The target was a glutaredoxin from Candidatus Marinimicrobia.

Target sequence: MKEGLKREQNTKIDVKLFVTNLCPQCVIAIDRIDRIARNNKQIDVEIVNVSNGSAGAQQFEKLTDTPYFLIQEKYVVPGTSSENYILNALKTAGAIV

Starting nanobody, numbered sequentially along the chain: QVQLVETGGGLVQAGGSLRLSCAASGRDFSGYSMAWFRQAPGTEREFVALIIFDRLIRYADSVKGRFVISRDNDKNMAYLQMNSLKSEDTAIYYCGATKRLRGGDYEDPGNFDYWGQGTQVTVSS

Predicted starting complex, target first:
């Protein structure tokens, strides 16, 4: 095996949760994805603050109203979605069984 | 990138209280989740408390009911209020920062990208 060859051996699921300050719905979304991630170790969640003036607002184009999830850089799910809906979206992305 | 500096450590008698502060410098403090870990000699760094984003809080079982984590985003500060201190709380306390909730495993210090230098807490009986 070549030592320098990095093979993607995991099926880590990239989830970004886009939030803003002073956002009660964002807190609910964080709690839901946190609960899902505790039960699904392959999920890697990044919380991205896109409030005005933040690094996140400069780095990421806003796709829809916050809060929202971006799964595998492709699937957009409203942050107000139920926990079951979020789970089904992750299954559809091929991420969990 | 963020730099972290802990203060507030010291010597205290059992049953006493201390408040640790973590001053953050750098951009985008409010976007980080902040945690406290501790390390006694001869042990691995142990999870103490986490504040996810601005209000979701997790504690290690050993400190629940005695310690309170909080943050002030206007001042770029995180805090750990430690009450009812015990000799087993003696350790170097580190604050850490991350934007990721990897698998929900907050107890793994490998989930944290930035660390302070630590502040010593010594609880005498």
């Amino acid at each position: 095996m070549k030592e320098g060859l990095k093979r993607e051996q995991n099926t880590k699921i990239d989830v970004k949760l886009f939030v803003t300050n002073l956002c009660p719905q964002c807190v609910i979304a964080i709690d839901r994805i946190d609960r899902i991630a505790r039960n699904n170790k392959q999920i890697d969640v990044e919380i991205v603050n896109v409030s005005n003036g933040s690094a996140g607002a400069q780095q990421f184009e806003k796709l829809t109203d916050t809060p929202y999830f971006l799964i595998q850089e492709k699937y957009v799910v409203p942050g107000t979605s139920s926990e079951n809906y979020i789970l089904n979206a992750l299954k559809t992305a091929g991420a969990i069984v | 990138q963020v730099q972290l500096v802990e203060t507030g450590g010291g010597l205290v008698q059992a049953g006493g209280s201390l408040r640790l502060s973590c001053a953050a410098s750098g951009r985008d403090f409010s976007g980080y989740s902040m945690a406290w870990f501790r390390q006694a000699p001869g042990t691995e760094r142990e999870f103490v408390a986490l504040i996810i984003f601005d209000r979701l809080i997790r504690y290690a079982d050993s400190v629940k009911g005695r310690f309170v984590i909080s943050r002030d985003n206007d001042k770029n500060m995180a805090y750990l209020q430690m009450n009812s201190l015990k000799s087993e709380d003696t350790a170097i306390y580190y604050c850490g920062a991350t934007k990721r909730l990897r698998g929900g495993d907050y107890e793994d210090p490998g989930n944290f990208d930035y660390w302070g230098q630590g502040t010593q807490v010594t609880v005498s009986s």

The structures and binding effects described here were all computed, and none was measured.

## Positions 100 and 104

We begin in CDR3, with tyrosine in place of Arg100 and methionine in place of Gly104. There was reason to expect much weaker binding. Arg100 had formed salt bridges with the target's Asp44 and Glu46, which a neutral tyrosine cannot do. The mutant could not be placed reliably on the target, so that explanation remained tentative.

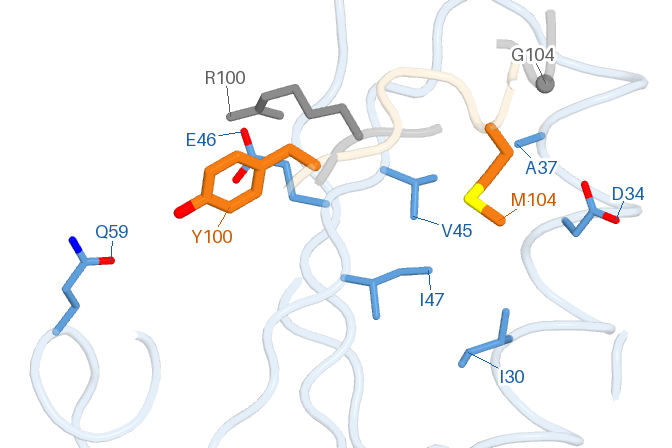
Tyr100 and Met104 with target residues including Asp34, Ala37 and Glu46, with old side chains gray, new ones orange and the target blue. Here and below, any dashes link polar atoms that lie close in one sampled model; the text counts only contacts that most of the models share.

## Positions 33 and 55

With leucine in place of both Ser33 in CDR1 and Arg55 in CDR2, the predicted affinity was much higher. Ser33 had lacked a steady partner, whereas Leu33 reached the target's Ile47. Arg55 had leaned on the target's Val27, whereas Leu55 nestled among Val19, Cys23, Cys26, Val27 and Ile30. That nonpolar patch plausibly preferred a hydrocarbon to a charge, though either leucine could have contributed. This mutant became the reference, the design to beat.

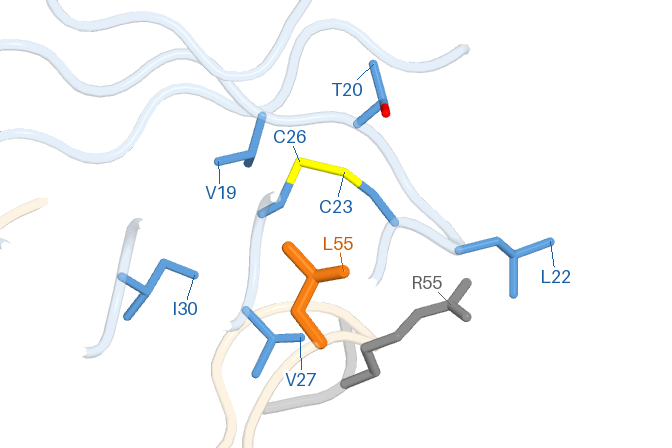
Leucine in place of Arg55 near target Val19, Cys26 and Val27, with the old binder laid onto the new pose.

## Positions 28, 53 and 103

Next came tyrosine in place of Asp28 and Phe53, and tryptophan in place of Gly103, one substitution in each CDR. This mutant was predicted to bind far worse. Tyr53 added a hydrogen bond to the target's Ile47, and Trp103 touched Ile30, Asp34, Ala37 and Ile47. But position 28 lost its hydrogen bonds to the target's Ser54 and Ala55, and position 103 lost its backbone bonds to Lys41 and Ile43. The new contacts apparently did not compensate.

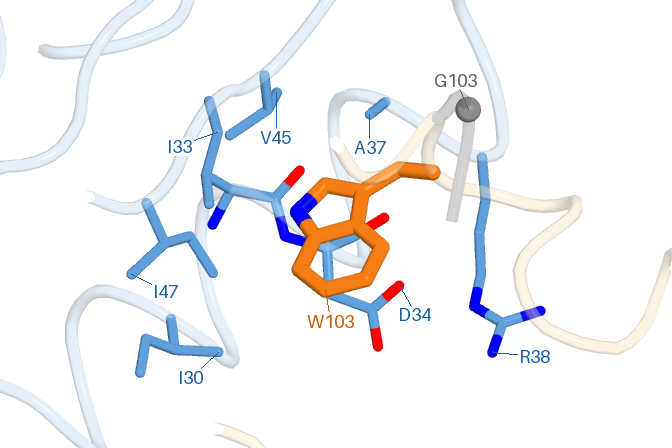
Tryptophan in place of Gly103, with target Ile30, Asp34, Ala37 and Ile47.

## Positions 54 and 102

Should the binder carry glutamine in place of Asp54 in CDR2 and methionine in place of Arg102 in CDR3, its affinity was expected to fall. Asp54 had rested against the target's Asn21 and hydrogen-bonded to the Leu22 backbone, while Gln54 only grazed them. Position 102 made little contact either way, so the loosened hold on that target loop seemed the likelier cause.

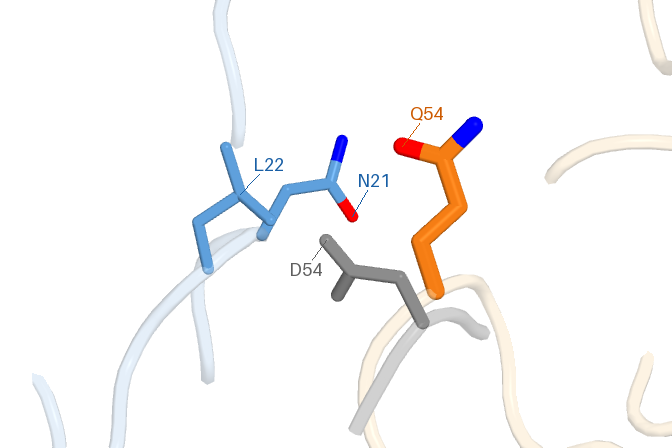
Glutamine in place of Asp54, with target Asn21 and Leu22.

## Positions 28, 54 and 55

With asparagine in place of Asp28, proline in place of Asp54 and threonine in place of Leu55, there was reason to expect far weaker binding. No dependable pose emerged. Proline restricts the backbone and threonine offers less nonpolar surface than leucine, so CDR2 may have lost its fit.

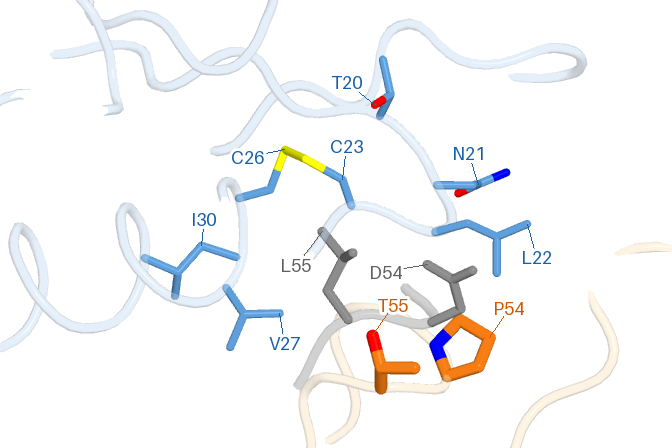
Pro54 and Thr55 near target Asn21, Leu22 and Val27, with the mutant laid onto the reference pose.

## Positions 103 and 104

After glutamine went in place of Gly103 and tryptophan in place of Gly104, the computed affinity was lower. Gln103 kept the backbone bond to the target's Ile43. Trp104 gave up a backbone bond to the target's Arg38 and reached Asp34, Ala37, Val45 and Ile47. Meanwhile the binder's Leu33, Ile52 and Leu55 each lost contact with a target residue, suggesting that the added bulk disturbed the fit elsewhere.

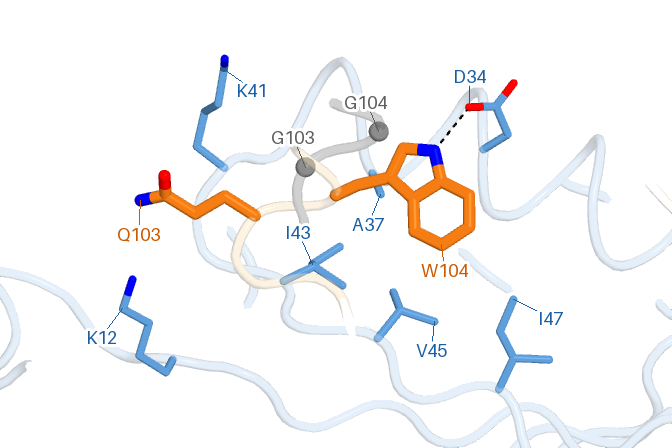
Gln103 and Trp104 in place of the glycines, with target Asp34, Ala37, Ile43 and Ile47.

## Positions 27 and 55

The mutant with methionine in place of Arg27 in CDR1 and arginine in place of Leu55 was predicted to bind far worse. Neither residue at position 27 had a steady partner. Arg55 merely brushed the target's Cys23 and Val27, leaving most of leucine's patch uncovered, which again suggested a preference for nonpolar chemistry there.

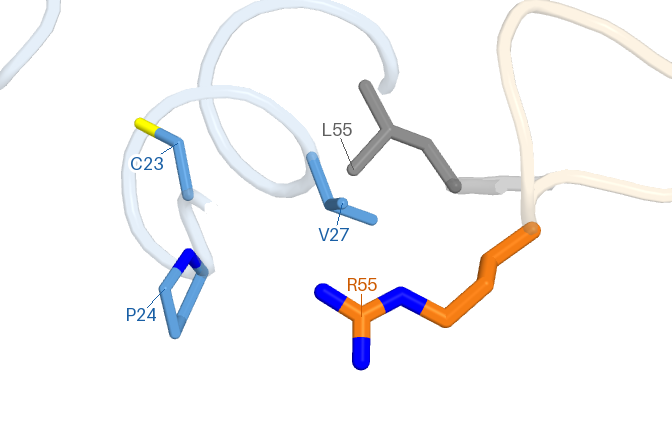
Arginine in place of Leu55 near target Cys23, Pro24 and Val27, with the old binder laid onto the new pose.

## Positions 53 and 101

Should the binder carry valine in place of Phe53 and proline in place of Leu101, its affinity was expected to fall steeply. Phe53 had covered the target's Val19, Ile47 and Asn49, and Leu101 had paired backbone to backbone with Val45. Valine has less reach, and proline lacks an amide hydrogen to donate. Either could have mattered, but the mutant's pose was too uncertain to tell.

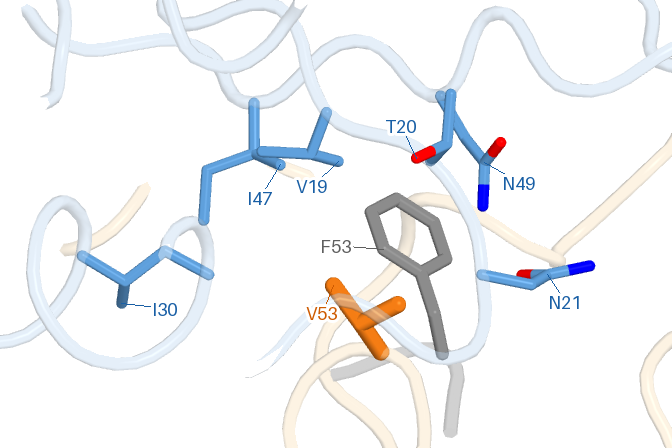
Valine in place of Phe53, with target Val19, Ile47 and Asn49.

## Positions 55 and 103

With isoleucine in place of Leu55 and glutamate in place of Gly103, there was reason to expect much weaker binding. Ile55 still met the target's Val19, Cys26 and Val27 and added Thr20, but missed Cys23 and Ile30. Glu103 lost the backbone pairing with the target's Ile43. Side-chain shape at 55 may therefore have mattered, although the glutamate could equally have been responsible.

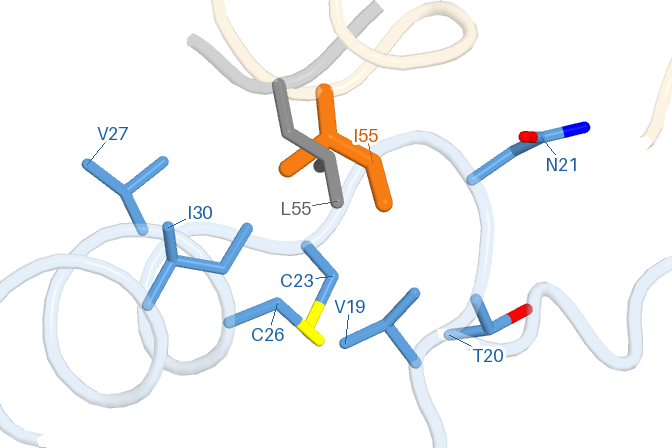
Isoleucine in place of Leu55, with target Val19, Cys23, Val27 and Ile30.

## Positions 101 and 106

After isoleucine went in place of Leu101 and leucine in place of Tyr106, both in CDR3, the predicted affinity was higher. Ile101 preserved the backbone bond to the target's Val45 and the contact with Ile47. Position 106 traded a hydrogen bond to the target's Arg38 for a seat against Asp34. The binder's Arg58 gained a salt bridge to Asp34, and its Gly104 a backbone bond to Ala37, so the loops may have settled more snugly along that helix. This mutant became the reference.

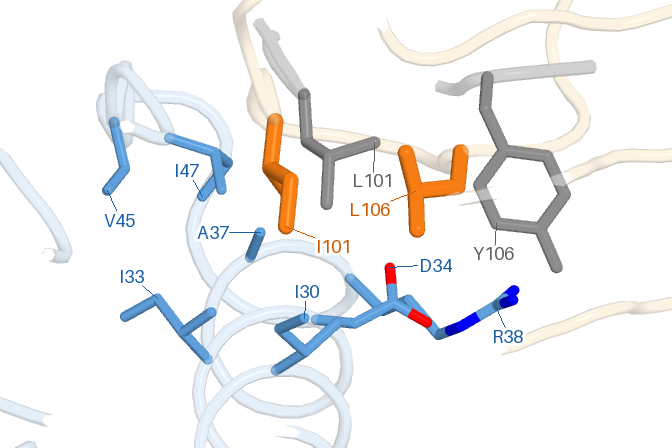
Ile101 and Leu106 in place of Leu101 and Tyr106, with target Asp34, Arg38, Val45 and Ile47.

## Positions 31 and 100

The mutant with alanine in place of Gly31 in CDR1 and glutamate in place of Arg100 was predicted to bind far worse. Position 31 had hardly been involved. At 100, salt bridges to the target's Asp44 and Glu46 gave way to a negative charge beside those same acids, making repulsion the natural suspect.

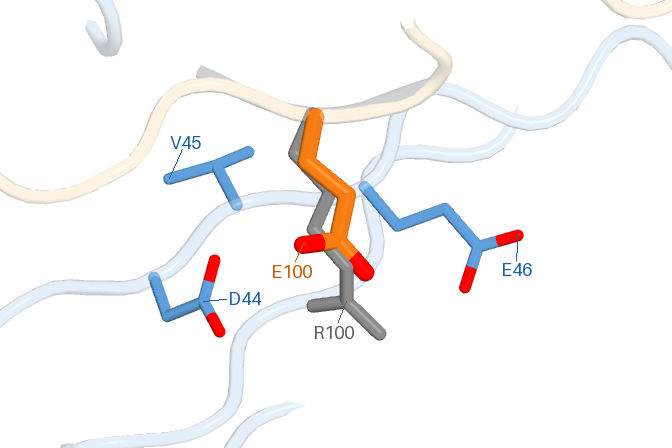
Glutamate in place of Arg100, with target Asp44, Val45 and Glu46.

## Positions 31, 54 and 112

Should the binder carry serine in place of Gly31, glutamate in place of Asp54 and tyrosine in place of Phe112, its affinity was expected to fall. Ser31 only skimmed the target, and position 112, in CDR3, had no steady contact before or after. In this mutant Glu54 lacked aspartate's bond to the target's Leu22, and the binder's Gly104 lost its bond to Ala37. The contacts did not single out a cause.

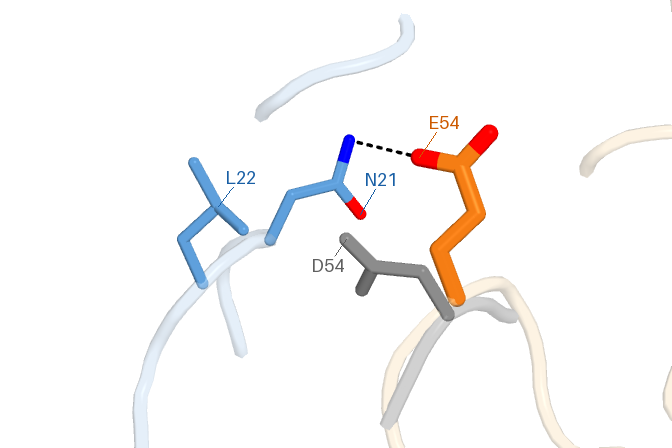
Glutamate in place of Asp54, with target Asn21 and Leu22.

## Positions 53, 54 and 55

With tyrosine in place of Phe53, glycine in place of Asp54 and glutamine in place of Leu55, there was reason to expect far weaker binding. Tyr53 left the target's Ile47 and Asn49 for Ile30, Gly54 let go of Asn21 and Leu22, and polar Gln55 scarcely reached the nonpolar patch. Much of CDR2's grip seemed to have gone.

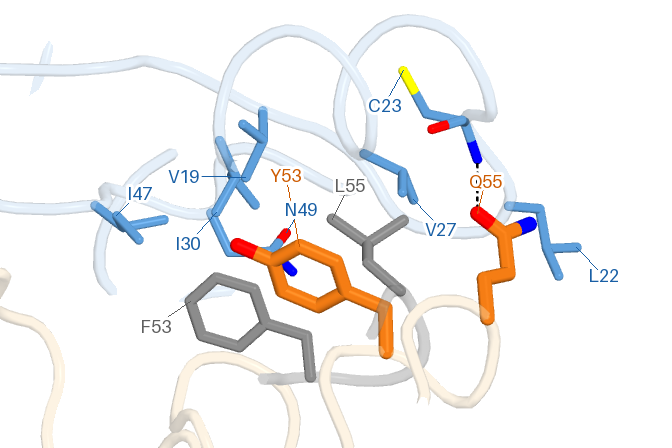
Tyr53 and Gln55 in place of Phe53 and Leu55, with target Val19, Cys23, Val27 and Ile47.

## Positions 31, 54 and 105

After serine went in place of Gly31, glutamate in place of Asp54 and glycine in place of Asp105, the computed affinity was higher. Ser31 stayed marginal, but this time Glu54 lay against the target's Asn21 and bonded through its own backbone to Asn21 and Leu22. Gly105 gave up a salt bridge to the target's Arg38, while neighboring Leu106 gained a backbone bond to Asp34.

The same Ser31 and Glu54 had lost ground alongside Tyr112, so the difference pointed to the accompanying substitution. Perhaps glycine let CDR3 relax against the helix. This mutant became the reference.

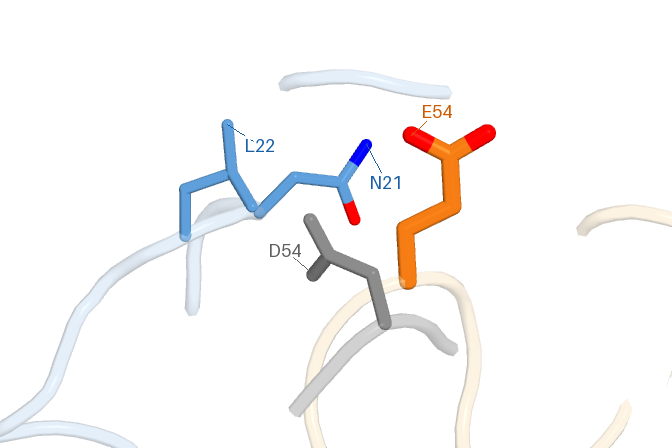
Glutamate in place of Asp54, shown with target Asn21 and Leu22.

## Positions 101, 105 and 106

The mutant with leucine in place of Ile101, aspartate in place of Gly105 and tyrosine in place of Leu106 was predicted to bind far worse. These substitutions restored the starting CDR3. Leu101 kept the same partners, Asp105 formed a salt bridge with the target's Lys41, and Tyr106 bonded to Arg38. But the binder's positions 58 and 106 both lost the target's Asp34, suggesting that this anchor was worth more.

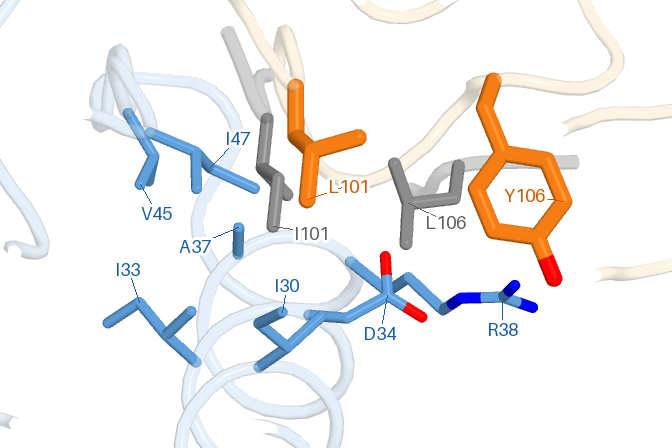
Leu101 and Tyr106 in place of Ile101 and Leu106, with target Asp34, Arg38, Val45 and Ile47.

## Positions 58 and 101

Should the binder carry aspartate in place of Arg58 in CDR2 and arginine in place of Ile101, its affinity was expected to fall sharply. Asp58 forfeited the salt bridges to the target's Asp31 and Asp34. Arg101 picked up Asp34 but abandoned Ile47, and the binder's Gly103 and Gly104 lost their backbone bonds to Ile43 and Ala37. Moving the positive charge apparently could not make up for those losses.

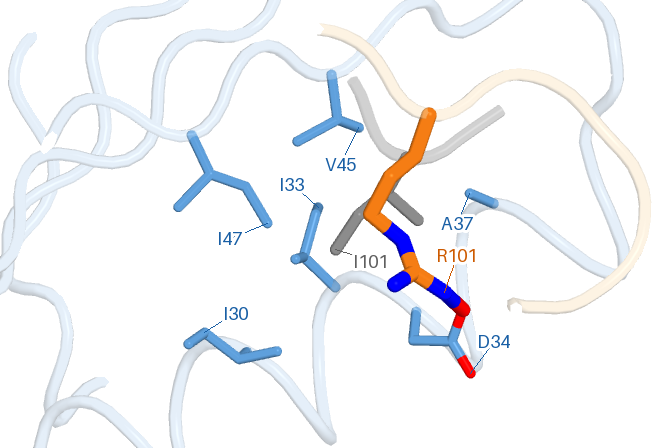
Arginine in place of Ile101, with target Asp34, Val45 and Ile47.

## The design and its target

The best design overall carried Ser31, Leu33, Glu54, Leu55, Ile101, Gly105 and Leu106. Its interface was modelled with confidence, and it was predicted to bind far better than the starting nanobody.

Final sequence: QVQLVETGGGLVQAGGSLRLSCAASGRDFSSYLMAWFRQAPGTEREFVALIIFELLIRYADSVKGRFVISRDNDKNMAYLQMNSLKSEDTAIYYCGATKRIRGGGLEDPGNFDYWGQGTQVTVSS

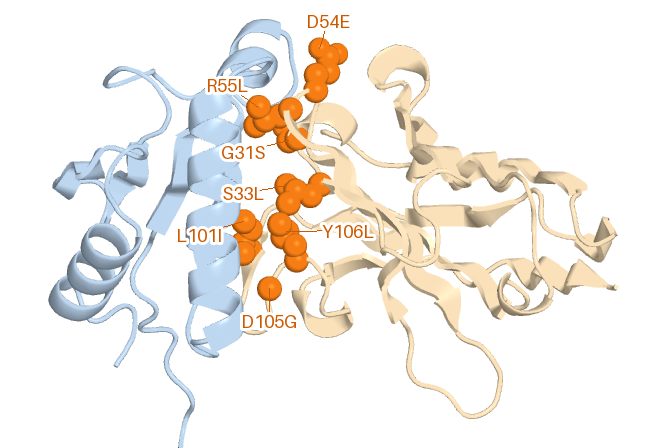
The final complex, with the target pale blue, the binder pale orange and side chains that differ from the start as orange spheres.

So what did this target want? Substitutions always came in groups, so these lessons are inferences. In CDR2, the predictions favored phenylalanine at 53 against the target's Val19 and Ile47, and leucine at 55 in the patch around Cys23 and Val27. Between them, aspartate or glutamate at 54 could hold the target's Asn21 and Leu22. They also favored arginine at 58 facing the target's Asp31 and Asp34, and at 100 facing Asp44.

In CDR3, the predictions favored backbone pairing from binder positions 99, 101 and 103 to the target's Ile47, Val45 and Ile43. That went with isoleucine at 101, glycines from 103 to 105, and leucine at 106 against the target's Asp34. They counted against polar or charged residues at 55, acids at 58 or 100, proline in the contacting loops, and larger side chains at 103 or 104, even when these made new contacts.